# Designing a nanobody against a DUF695 domain-containing protein

The target is a DUF695 domain-containing protein from Nitrososphaerota.

Target sequence: MPIISEVINDRKLWVIISSRKDGGSDELEVIRPIIEKLNEQWFEKGDFVWTGRFDDKKTSMAIFESTEDKAKNYFEEYSKICADSLDTKLYQWDALPLFTILERIQGKI

Starting nanobody, numbered sequentially along the chain: QVQLVETGGGLVQPGGSLRLSCTASGFTDPIVFYTWYRQAPGKQRELVAVIDTSGDVTNYTDSVRGRFTISRDNTKNMVYLQMNSLKPEDTAVYYCNVDGYKSWGQGTQVTVSS

In silico complex, binder last:
């Protein structure tokens, strides 16, 4: 039996956590169009898997699929744009496959 | 090595106009965006306007929208702030910044007074 070792190992899941600095909400709105243009330059629709805000009203999370080099280079520019408004961190996320999660929710309740 | 130089400030009456200029030099990475900030006496530095490197995307804080225009000259690494309909509350030292760089230039003083 062949070992299934064939992996598309240059694309991973990445998570950016962004937390608003004190008094930064007005500045974030001013820079938002620059962030939107950055995202259009780096990503296709659908590359961002999930986005959302936390219930603390200042923290957000974005999950996207990318190669390591692309994720790190994008984050470098993103963090520069946000430096005065947000504390930002990039993580590689070793998540369960999405299909497995959907099976738990839909078929095995 | 990195230099940010602001010019064009001065004393002007309410309703007047000024044009600020910023020269950015010594950056080794591609520049993504330019900003203007201002700081009035006793206040924190606040963002005023932003422009991306192509010049196509701009935005402004609400207090200056419709009165100020940010622009740039791609060939000279220069950024401008055209300030029209100036008010006493626009009195501040104005600073430019590039890509959120941690150091600041000397700024240029704008004073709006009758």
């Amino acid at each position: 039996m062949p070992i299934i070792s064939e992996v598309i190992n240059d694309r991973k899941l990445w998570v950016i956590i962004s937390s608003r600095k004190d008094g930064g909400s007005d500045e974030l709105e001013v820079i938002r169009p620059i962030i939107e243009k950055l995202n259009e330059q780096w990503f296709e629709k659908g590359d961002f898997v999930w986005t959302g805000r936390f219930d603390d009203k200042k923290t957000s999370m974005a999950i996207f699929e990318s190669t390591e080099d692309k994720a790190k280079n994008y984050f470098e520019e993103y963090s520069k744009i946000c430096a005065d408004s947000l504390d930002t961190k990039l993580y590689q996320w070793d998540a369960l496959p999405l299909f497995t999660i959907l099976e738990r929710i839909q078929g095995k309740i | 090595q990195v230099q940010l130089v602001e010019t064009g400030g001065g004393l002007v009456q309410p309703g007047g106009s000024l044009r600020l200029s910023c020269t950015a030099s010594g950056f080794t990475d591609p520049i993504v965006f330019y900003t203007w900030y201002r700081q009035a006496p006793g206040k924190q530095r606040e963002l005023v306007a932003v422009i991306d490197t192509s010049g196509d995307v701009t935005n402004y804080t609400d207090s200056v929208r419709g009165r100020f225009t940010i622009s740039r000259d791609n060939t000279k690494n220069m950024v401008y702030l055209q300030m029209n309909s100036l008010k006493p509350e626009d009195t501040a030292v104005y600073y430019c910044n590039v890509d959120g760089y941690k150091s600041w230039g000397q700024g240029t003083q704008v004073t709006v007074s009758s």

All structures and changes in binding described here are computed predictions, not measurements.

## CDR2 and the target helix around Pro33

Step 1. The binder's Asn59, in CDR2, hydrogen-bonds to the backbone of target Glu29 and Val30 and rests against Val30 and Pro33. True or false: relative to the starting design, Asn59Tyr would favor binding?

Result: False; it is predicted to disfavor binding strongly, and the variant finds no reliable placement on the target. A bulky ring probably cannot reproduce the small amide's bonds to the backbone.

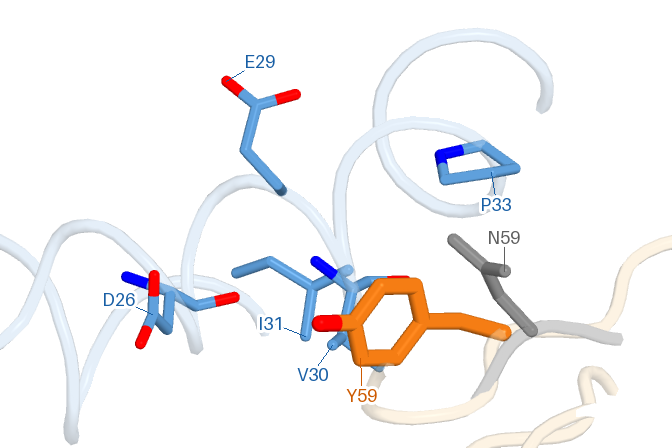
Asn59Tyr overlaid on the earlier pose near target Glu29, Val30 and Pro33, with the old side chain gray, the new one orange and target residues blue. These views use one predicted model apiece and draw its polar contacts as dashes; the discussion ignores those that don't recur across predictions.

Step 2. The binder's Val57, also in CDR2, sits against target Pro33, Ile34 and Lys37. If Val57Leu were the only difference from the current lead, would binding remain the same?

Result: No, predicted binding falls sharply, with no dependable binding position. Both residues are hydrophobic, so shape is the likely issue: leucine is longer and branches farther from the backbone.

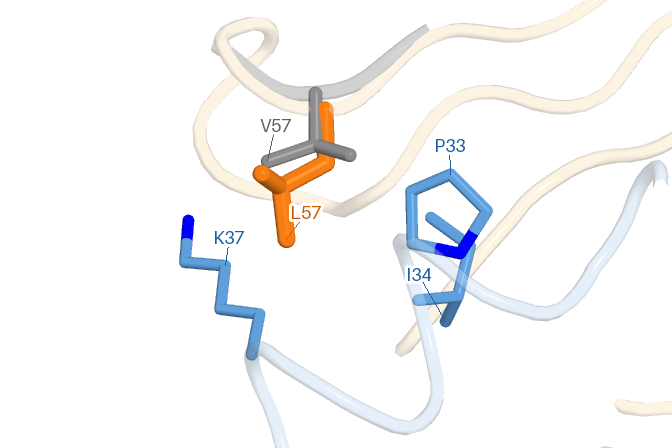
Val57Leu overlaid on the earlier pose, beside target Pro33, Ile34 and Lys37.

Step 3. In the binder, CDR1's Phe33 covers target Ile34 and Ile81, while CDR2's Asp52 lies against target Lys37 and forms a salt bridge with it. In which direction does Phe33Gly + Asp52Gly shift affinity?

Result: Downward; predicted affinity drops steeply and the docking becomes uncertain. The glycines remove both a hydrophobic surface and a charge pair, and either loss could be responsible.

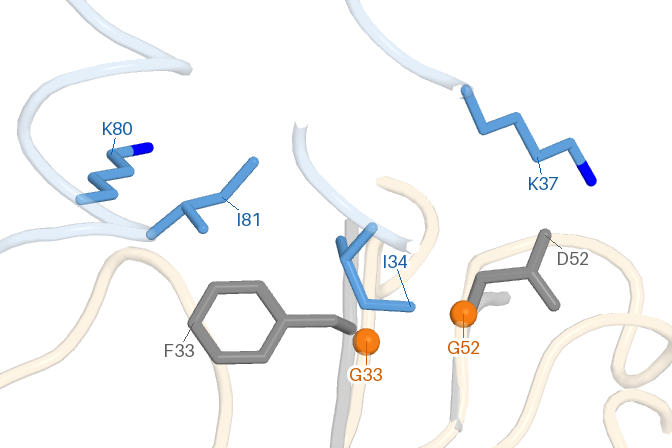
Phe33Gly + Asp52Gly overlaid on the earlier pose, with target Ile34, Lys37 and Ile81.

Step 4. The binder's Val32, in CDR1, touches target Ile81, and its Val57 meets target Pro33, Ile34 and Lys37. What is the impact of Val32Gly + Val57Phe on binding strength?

Result: Predicted strength decreases greatly, and no convincing complex emerges. Glycine may leave a gap, while phenylalanine may crowd a site that already disfavors leucine.

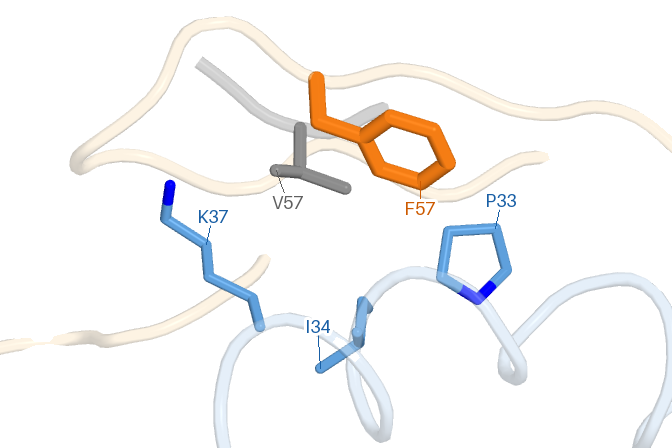
Val57Phe beside target Pro33, Ile34 and Lys37.

Step 5. In the binder's CDR2, Ile51 grazes target Ile34, and Ser54 hydrogen-bonds to target Lys37. True or false: Ile51Pro + Ser54Phe would favor binding?

Result: False; modelled binding is much worse, with no settled orientation. Proline could distort the strand entering the loop, and phenylalanine cannot keep serine's hydrogen bond.

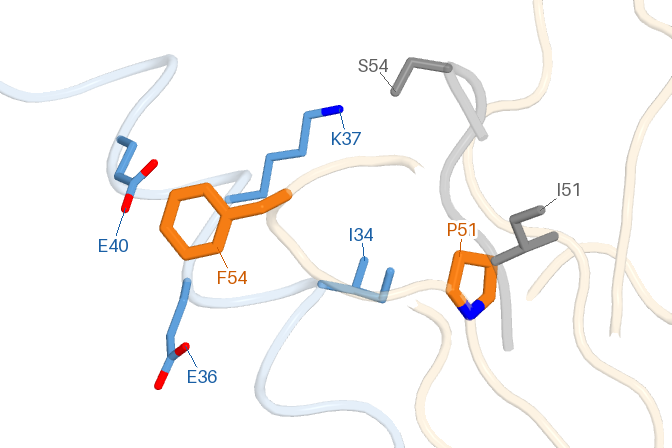
Ile51Pro + Ser54Phe overlaid on the earlier pose, near target Ile34 and Lys37.

Step 6. The binder's Asn59 bonds to the backbone of target Glu29 and Val30. If Asn59Met were the only change, would binding remain the same?

Result: No, it is predicted to decrease greatly, and the complex is poorly defined. Methionine is slim and flexible, which suggests that the position needs asparagine's hydrogen bonding as well as a modest size.

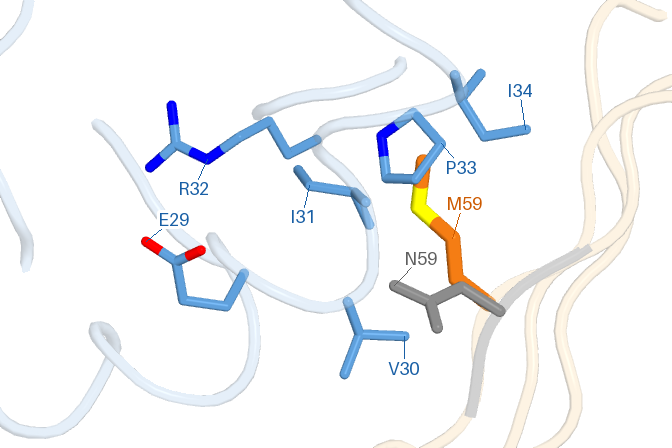
Asn59Met overlaid on the earlier pose, near target Glu29, Val30 and Pro33.

## CDR1 near target Ile81, and the neighboring loops

Step 7. The binder's Val32 leans on target Ile81. In which direction does Val32Ile shift affinity?

Result: Upward; predicted affinity rises, and this variant becomes the current lead. Ile32 keeps the contact with target Ile81 and also reaches Glu77. Its extra carbon probably fills more of the surface while preserving valine's branching close to the backbone.

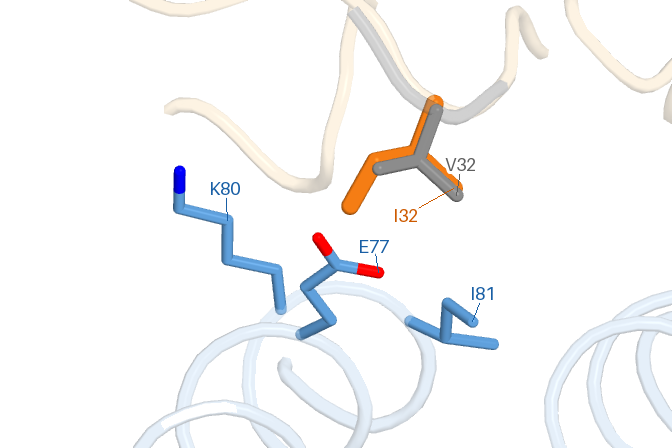
Val32Ile beside target Glu77, Lys80 and Ile81.

Step 8. The binder's Ile32 rests on target Glu77 and Ile81, and its Val57 on target Pro33, Ile34 and Lys37. What is the impact of Ile32Asp + Val57Phe?

Result: Predicted binding strength decreases greatly, with no trustworthy placement. Aspartate would put a negative charge beside target Glu77 and the nonpolar Ile81, though the ring at position 57 may be enough to explain the loss.

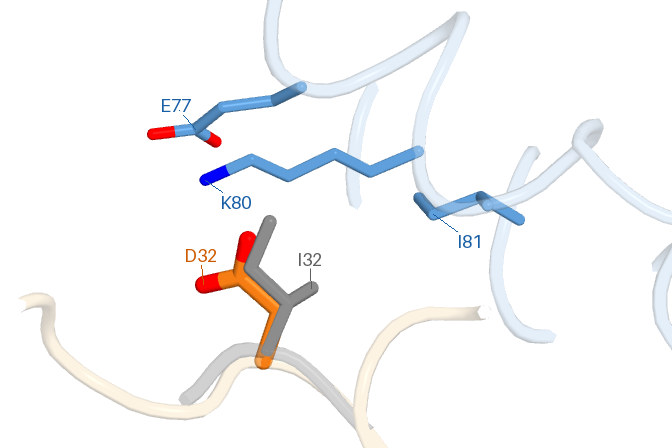
Ile32Asp overlaid on the earlier pose, near target Glu77 and Ile81.

Step 9. In the current lead, Ile32 touches target Glu77 and Ile81, and Phe33 touches target Ile34, Lys80 and Ile81. The binder's Asp56 brushes target Lys37, and its Asn59 bonds to the target backbone. True or false: Ile32Leu + Phe33Leu + Asp56Glu + Asn59Asp would favor binding?

Result: False; predicted binding is far weaker and the docking unresolved. Each mutation looks conservative, and none can be singled out. One suspect is Asp59, which cannot donate hydrogen bonds as asparagine does and brings a negative charge near target Glu29.

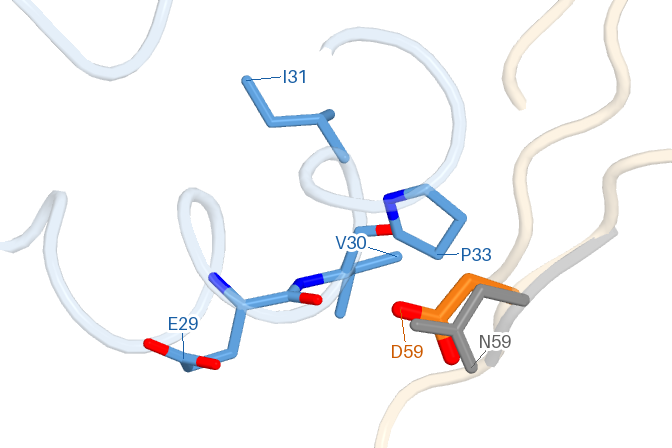
Asn59Asp overlaid on the earlier pose, near target Glu29, Val30 and Pro33.

Step 10. The binder's Asn59 lies against target Val30 and Pro33 while bonding to the nearby backbone. With Asn59Phe alone, would binding remain the same?

Result: No, computed binding drops sharply, without a credible bound arrangement. As with tyrosine and methionine, added hydrophobic surface apparently cannot replace the amide.

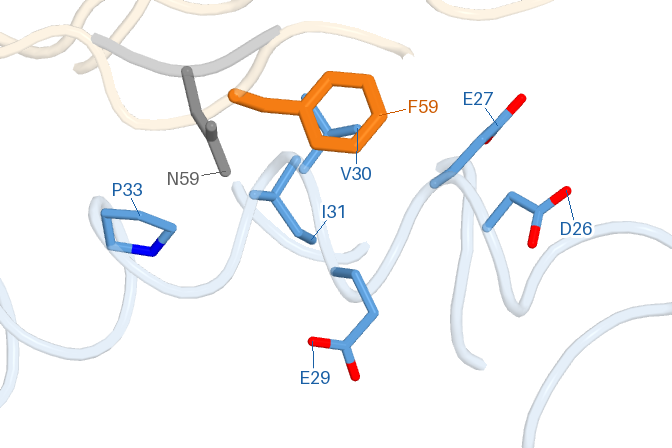
Asn59Phe overlaid on the earlier pose, near target Glu29, Val30 and Pro33.

Step 11. The binder's Asp29, in CDR1, forms a salt bridge with target Lys80 but lies near the like-charged Glu76. Its Phe33 covers target Ile34, Lys80 and Ile81, and its Ser54 and Val57 both meet target Lys37. In which direction does Asp29Tyr + Phe33Gly + Ser54Arg + Val57Ile shift affinity?

Result: Downward; a large drop is predicted, and the binder's position is uncertain. Any relief of repulsion near target Glu76 is probably outweighed by some mix of the lost salt bridge, the missing ring and a positive charge facing Lys37.

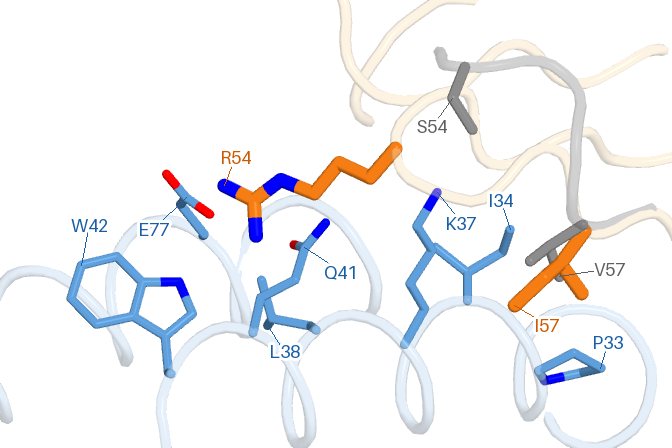
Ser54Arg + Val57Ile overlaid on the earlier pose, near target Pro33, Ile34 and Lys37.

Step 12. The binder's Ser54, Val57 and Asn59 line the target helix from Glu29 to Lys37, while its Asp99, in CDR3, only skims target Lys80. What is the impact of Ser54His + Val57Ala + Asn59Lys + Asp99Asn?

Result: Predicted binding strength decreases greatly, and no clear docking remains. Losing Asn59 is a plausible cause, and alanine offers less surface than valine, but the contributions cannot be separated.

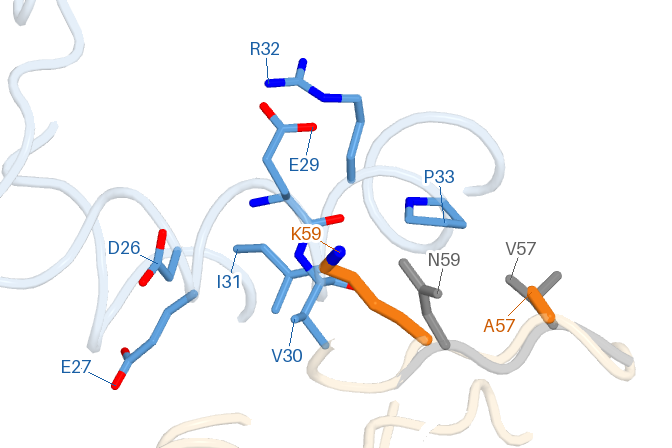
Val57Ala + Asn59Lys overlaid on the earlier pose, near target Glu29, Val30 and Pro33.

Step 13. The binder's Ile32 and Phe33 flank target Ile81 and between them also touch target Ile34, Glu77 and Lys80. True or false: Ile32Pro + Phe33Leu would favor binding?

Result: False; binding is predicted to suffer badly, with no reliable fit. Proline may reshape CDR1, and leucine lacks the flat face of a ring.

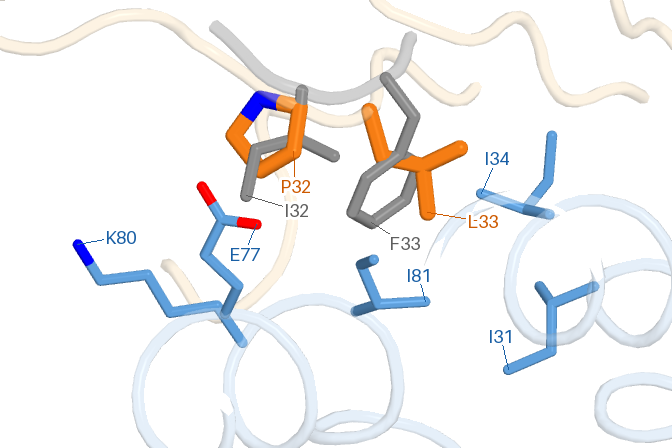
Ile32Pro + Phe33Leu near target Ile34, Glu77 and Ile81.

## The surfaces around target Lys37 and Lys80

Step 14. The binder's Phe33 contacts target Ile34, Lys80 and Ile81, while its Asp56 is at the edge of reach of target Lys37. If Phe33His + Asp56Glu were the only difference from the current lead, would binding remain the same?

Result: No, it is predicted to increase, and the variant becomes the current lead. His33 stays against target Ile34 and Ile81 but leaves Lys80, which the binder's Asp99 now touches. Glu56 forms a salt bridge with target Lys37, and the binder's Asp52 shifts its packing from Lys37 to Ile34.

Glutamate's longer reach and the retention of a flat ring plausibly explain the gain, though neither mutation is tested alone. Asp56Glu also appears in step 9, where its companions may mask any benefit.

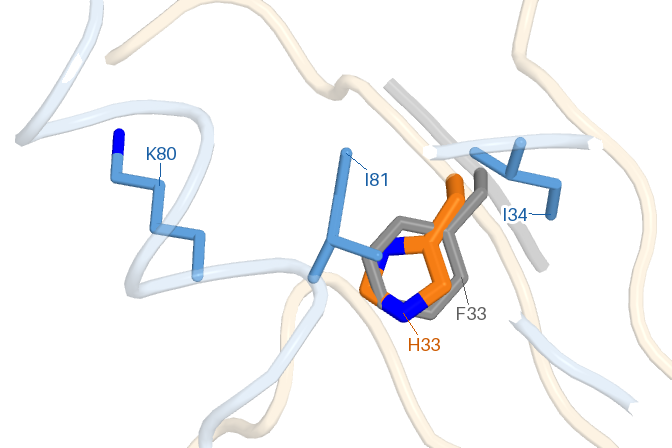
Phe33His beside target Ile34, Lys80 and Ile81.

Step 15. The binder's Pro30 grazes target Lys80, and its Gly100 grazes target Lys80, Ala83 and Asp84. Its Ile32 rests on target Glu77 and Ile81, and its Glu56 pairs with target Lys37. In which direction does Pro30Ser + Ile32Glu + Glu56Arg + Gly100Leu shift affinity?

Result: Downward; expected affinity falls steeply and the complex is ill defined. Like charges may contribute, since Glu32 would face target Glu77 and Arg56 would face target Lys37.

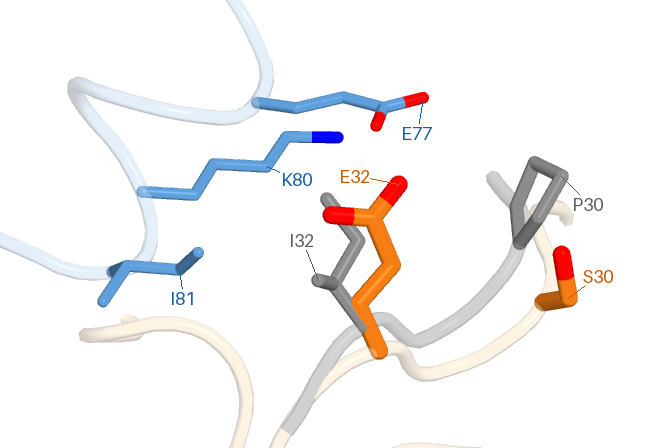
Pro30Ser + Ile32Glu overlaid on the earlier pose, near target Glu77, Lys80 and Ile81.

Step 16. The binder's Ser54 hydrogen-bonds to target Lys37, and its Gly100, in CDR3, lightly touches target Lys80, Ala83 and Asp84. Its Thr53 and Tyr101 make no lasting contact. What is the impact of Thr53Gly + Ser54Glu + Gly100Asn + Tyr101Ser?

Result: Predicted binding strength increases, and all four mutations enter the current lead. Glu54 forms a salt bridge with target Lys37, and the binder's Asp52 again lies against that lysine. Asn100 hydrogen-bonds to the backbone of target Lys80 and Ile81 and rests on Ala83.

The charge pair and the amide at the helix end are the likeliest sources of the gain. Gly53 and Ser101 still make no lasting contact, though indirect effects remain possible.

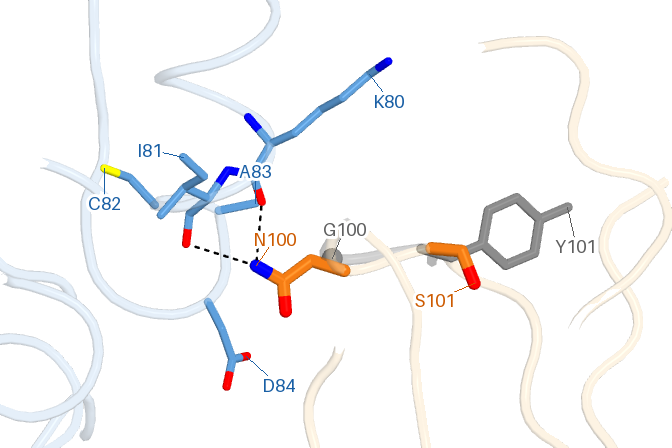
Gly100Asn + Tyr101Ser near target Lys80, Ile81 and Ala83.

Step 17. The binder's Glu54 pairs with target Lys37, and its Asn59 bonds to the backbone of target Glu29 and Val30. True or false: Glu54Asp + Asn59Leu would favor binding?

Result: False; predicted binding is much weaker, with no dependable orientation. Aspartate keeps the charge but shortens the reach. The stronger suspect is leucine, which is close to asparagine in size but lacks its hydrogen bonding.

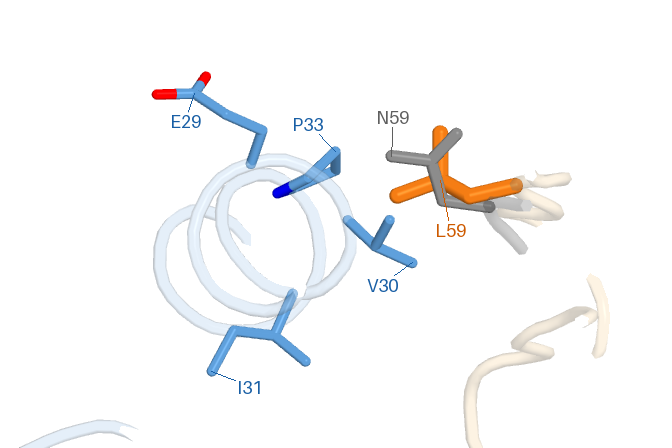
Asn59Leu beside target Glu29, Val30 and Pro33.

Step 18. The binder's Val50 sits on target Val30 and Ile34, and its Ile51 brushes Ile34. Its Asp52 pairs with target Lys37, and its Asn59 bonds to the target backbone. With Val50Pro + Ile51Leu + Asp52Asn + Asn59Asp, would binding remain the same?

Result: No, a large decrease is predicted, and the binder cannot be placed with confidence. A distorted strand, a lost salt bridge and the missing amide at position 59 could each contribute.

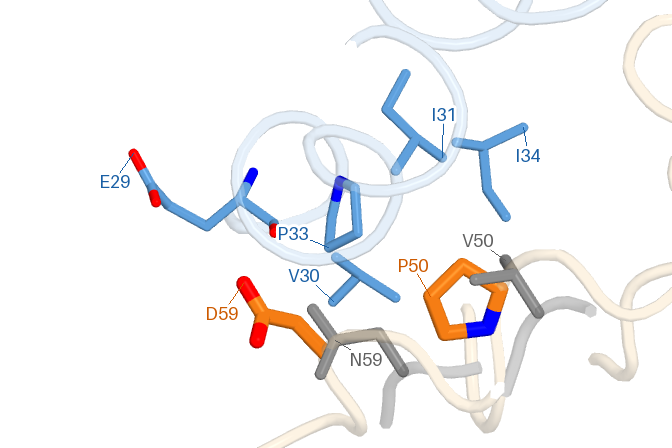
Val50Pro + Asn59Asp overlaid on the earlier pose, near target Glu29, Val30 and Ile34.

## The whole interface

The best design is the lead from step 16, carrying Val32Ile + Phe33His + Thr53Gly + Ser54Glu + Asp56Glu + Gly100Asn + Tyr101Ser. It is predicted to bind far better than the starting design, although its modelled interface is only moderately certain.

Final sequence: QVQLVETGGGLVQPGGSLRLSCTASGFTDPIIHYTWYRQAPGKQRELVAVIDGEGEVTNYTDSVRGRFTISRDNTKNMVYLQMNSLKPEDTAVYYCNVDNSKSWGQGTQVTVSS

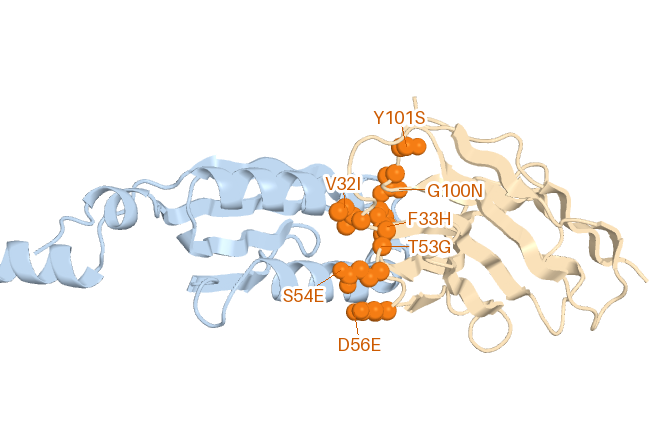
The final complex, with the target pale blue, the binder pale orange and side chains that differ from the start as orange spheres.

The predictions favor small amides that bond to the target's backbone. The clearest case is binder Asn59 at target Glu29 and Val30, since every variant replacing it fares far worse. Binder Asn100 plays a similar part at target Lys80 and Ile81.

They also favor closely fitted side chains on the target's hydrophobic surface: binder Val57 at target Pro33 and Ile34, and binder Ile32 and a ring such as His33 at target Ile81. Binder Leu47 and Val50 cover target Val30, and binder Tyr37 hydrogen-bonds to target Asp84, though none of these three is tested alone.

Acidic side chains appear to suit the target's lysines, with binder Asp52, Glu54 and Glu56 around Lys37, and binder Asp29 and Asp99 beside Lys80.

The predictions argue most directly against replacing binder Asn59 or lengthening Val57 to leucine. On the weaker evidence of combined mutations, they also disfavor positive charges facing target Lys37, negative charges at binder position 32, loss of the ring at binder position 33, and prolines at binder positions 32, 50 and 51.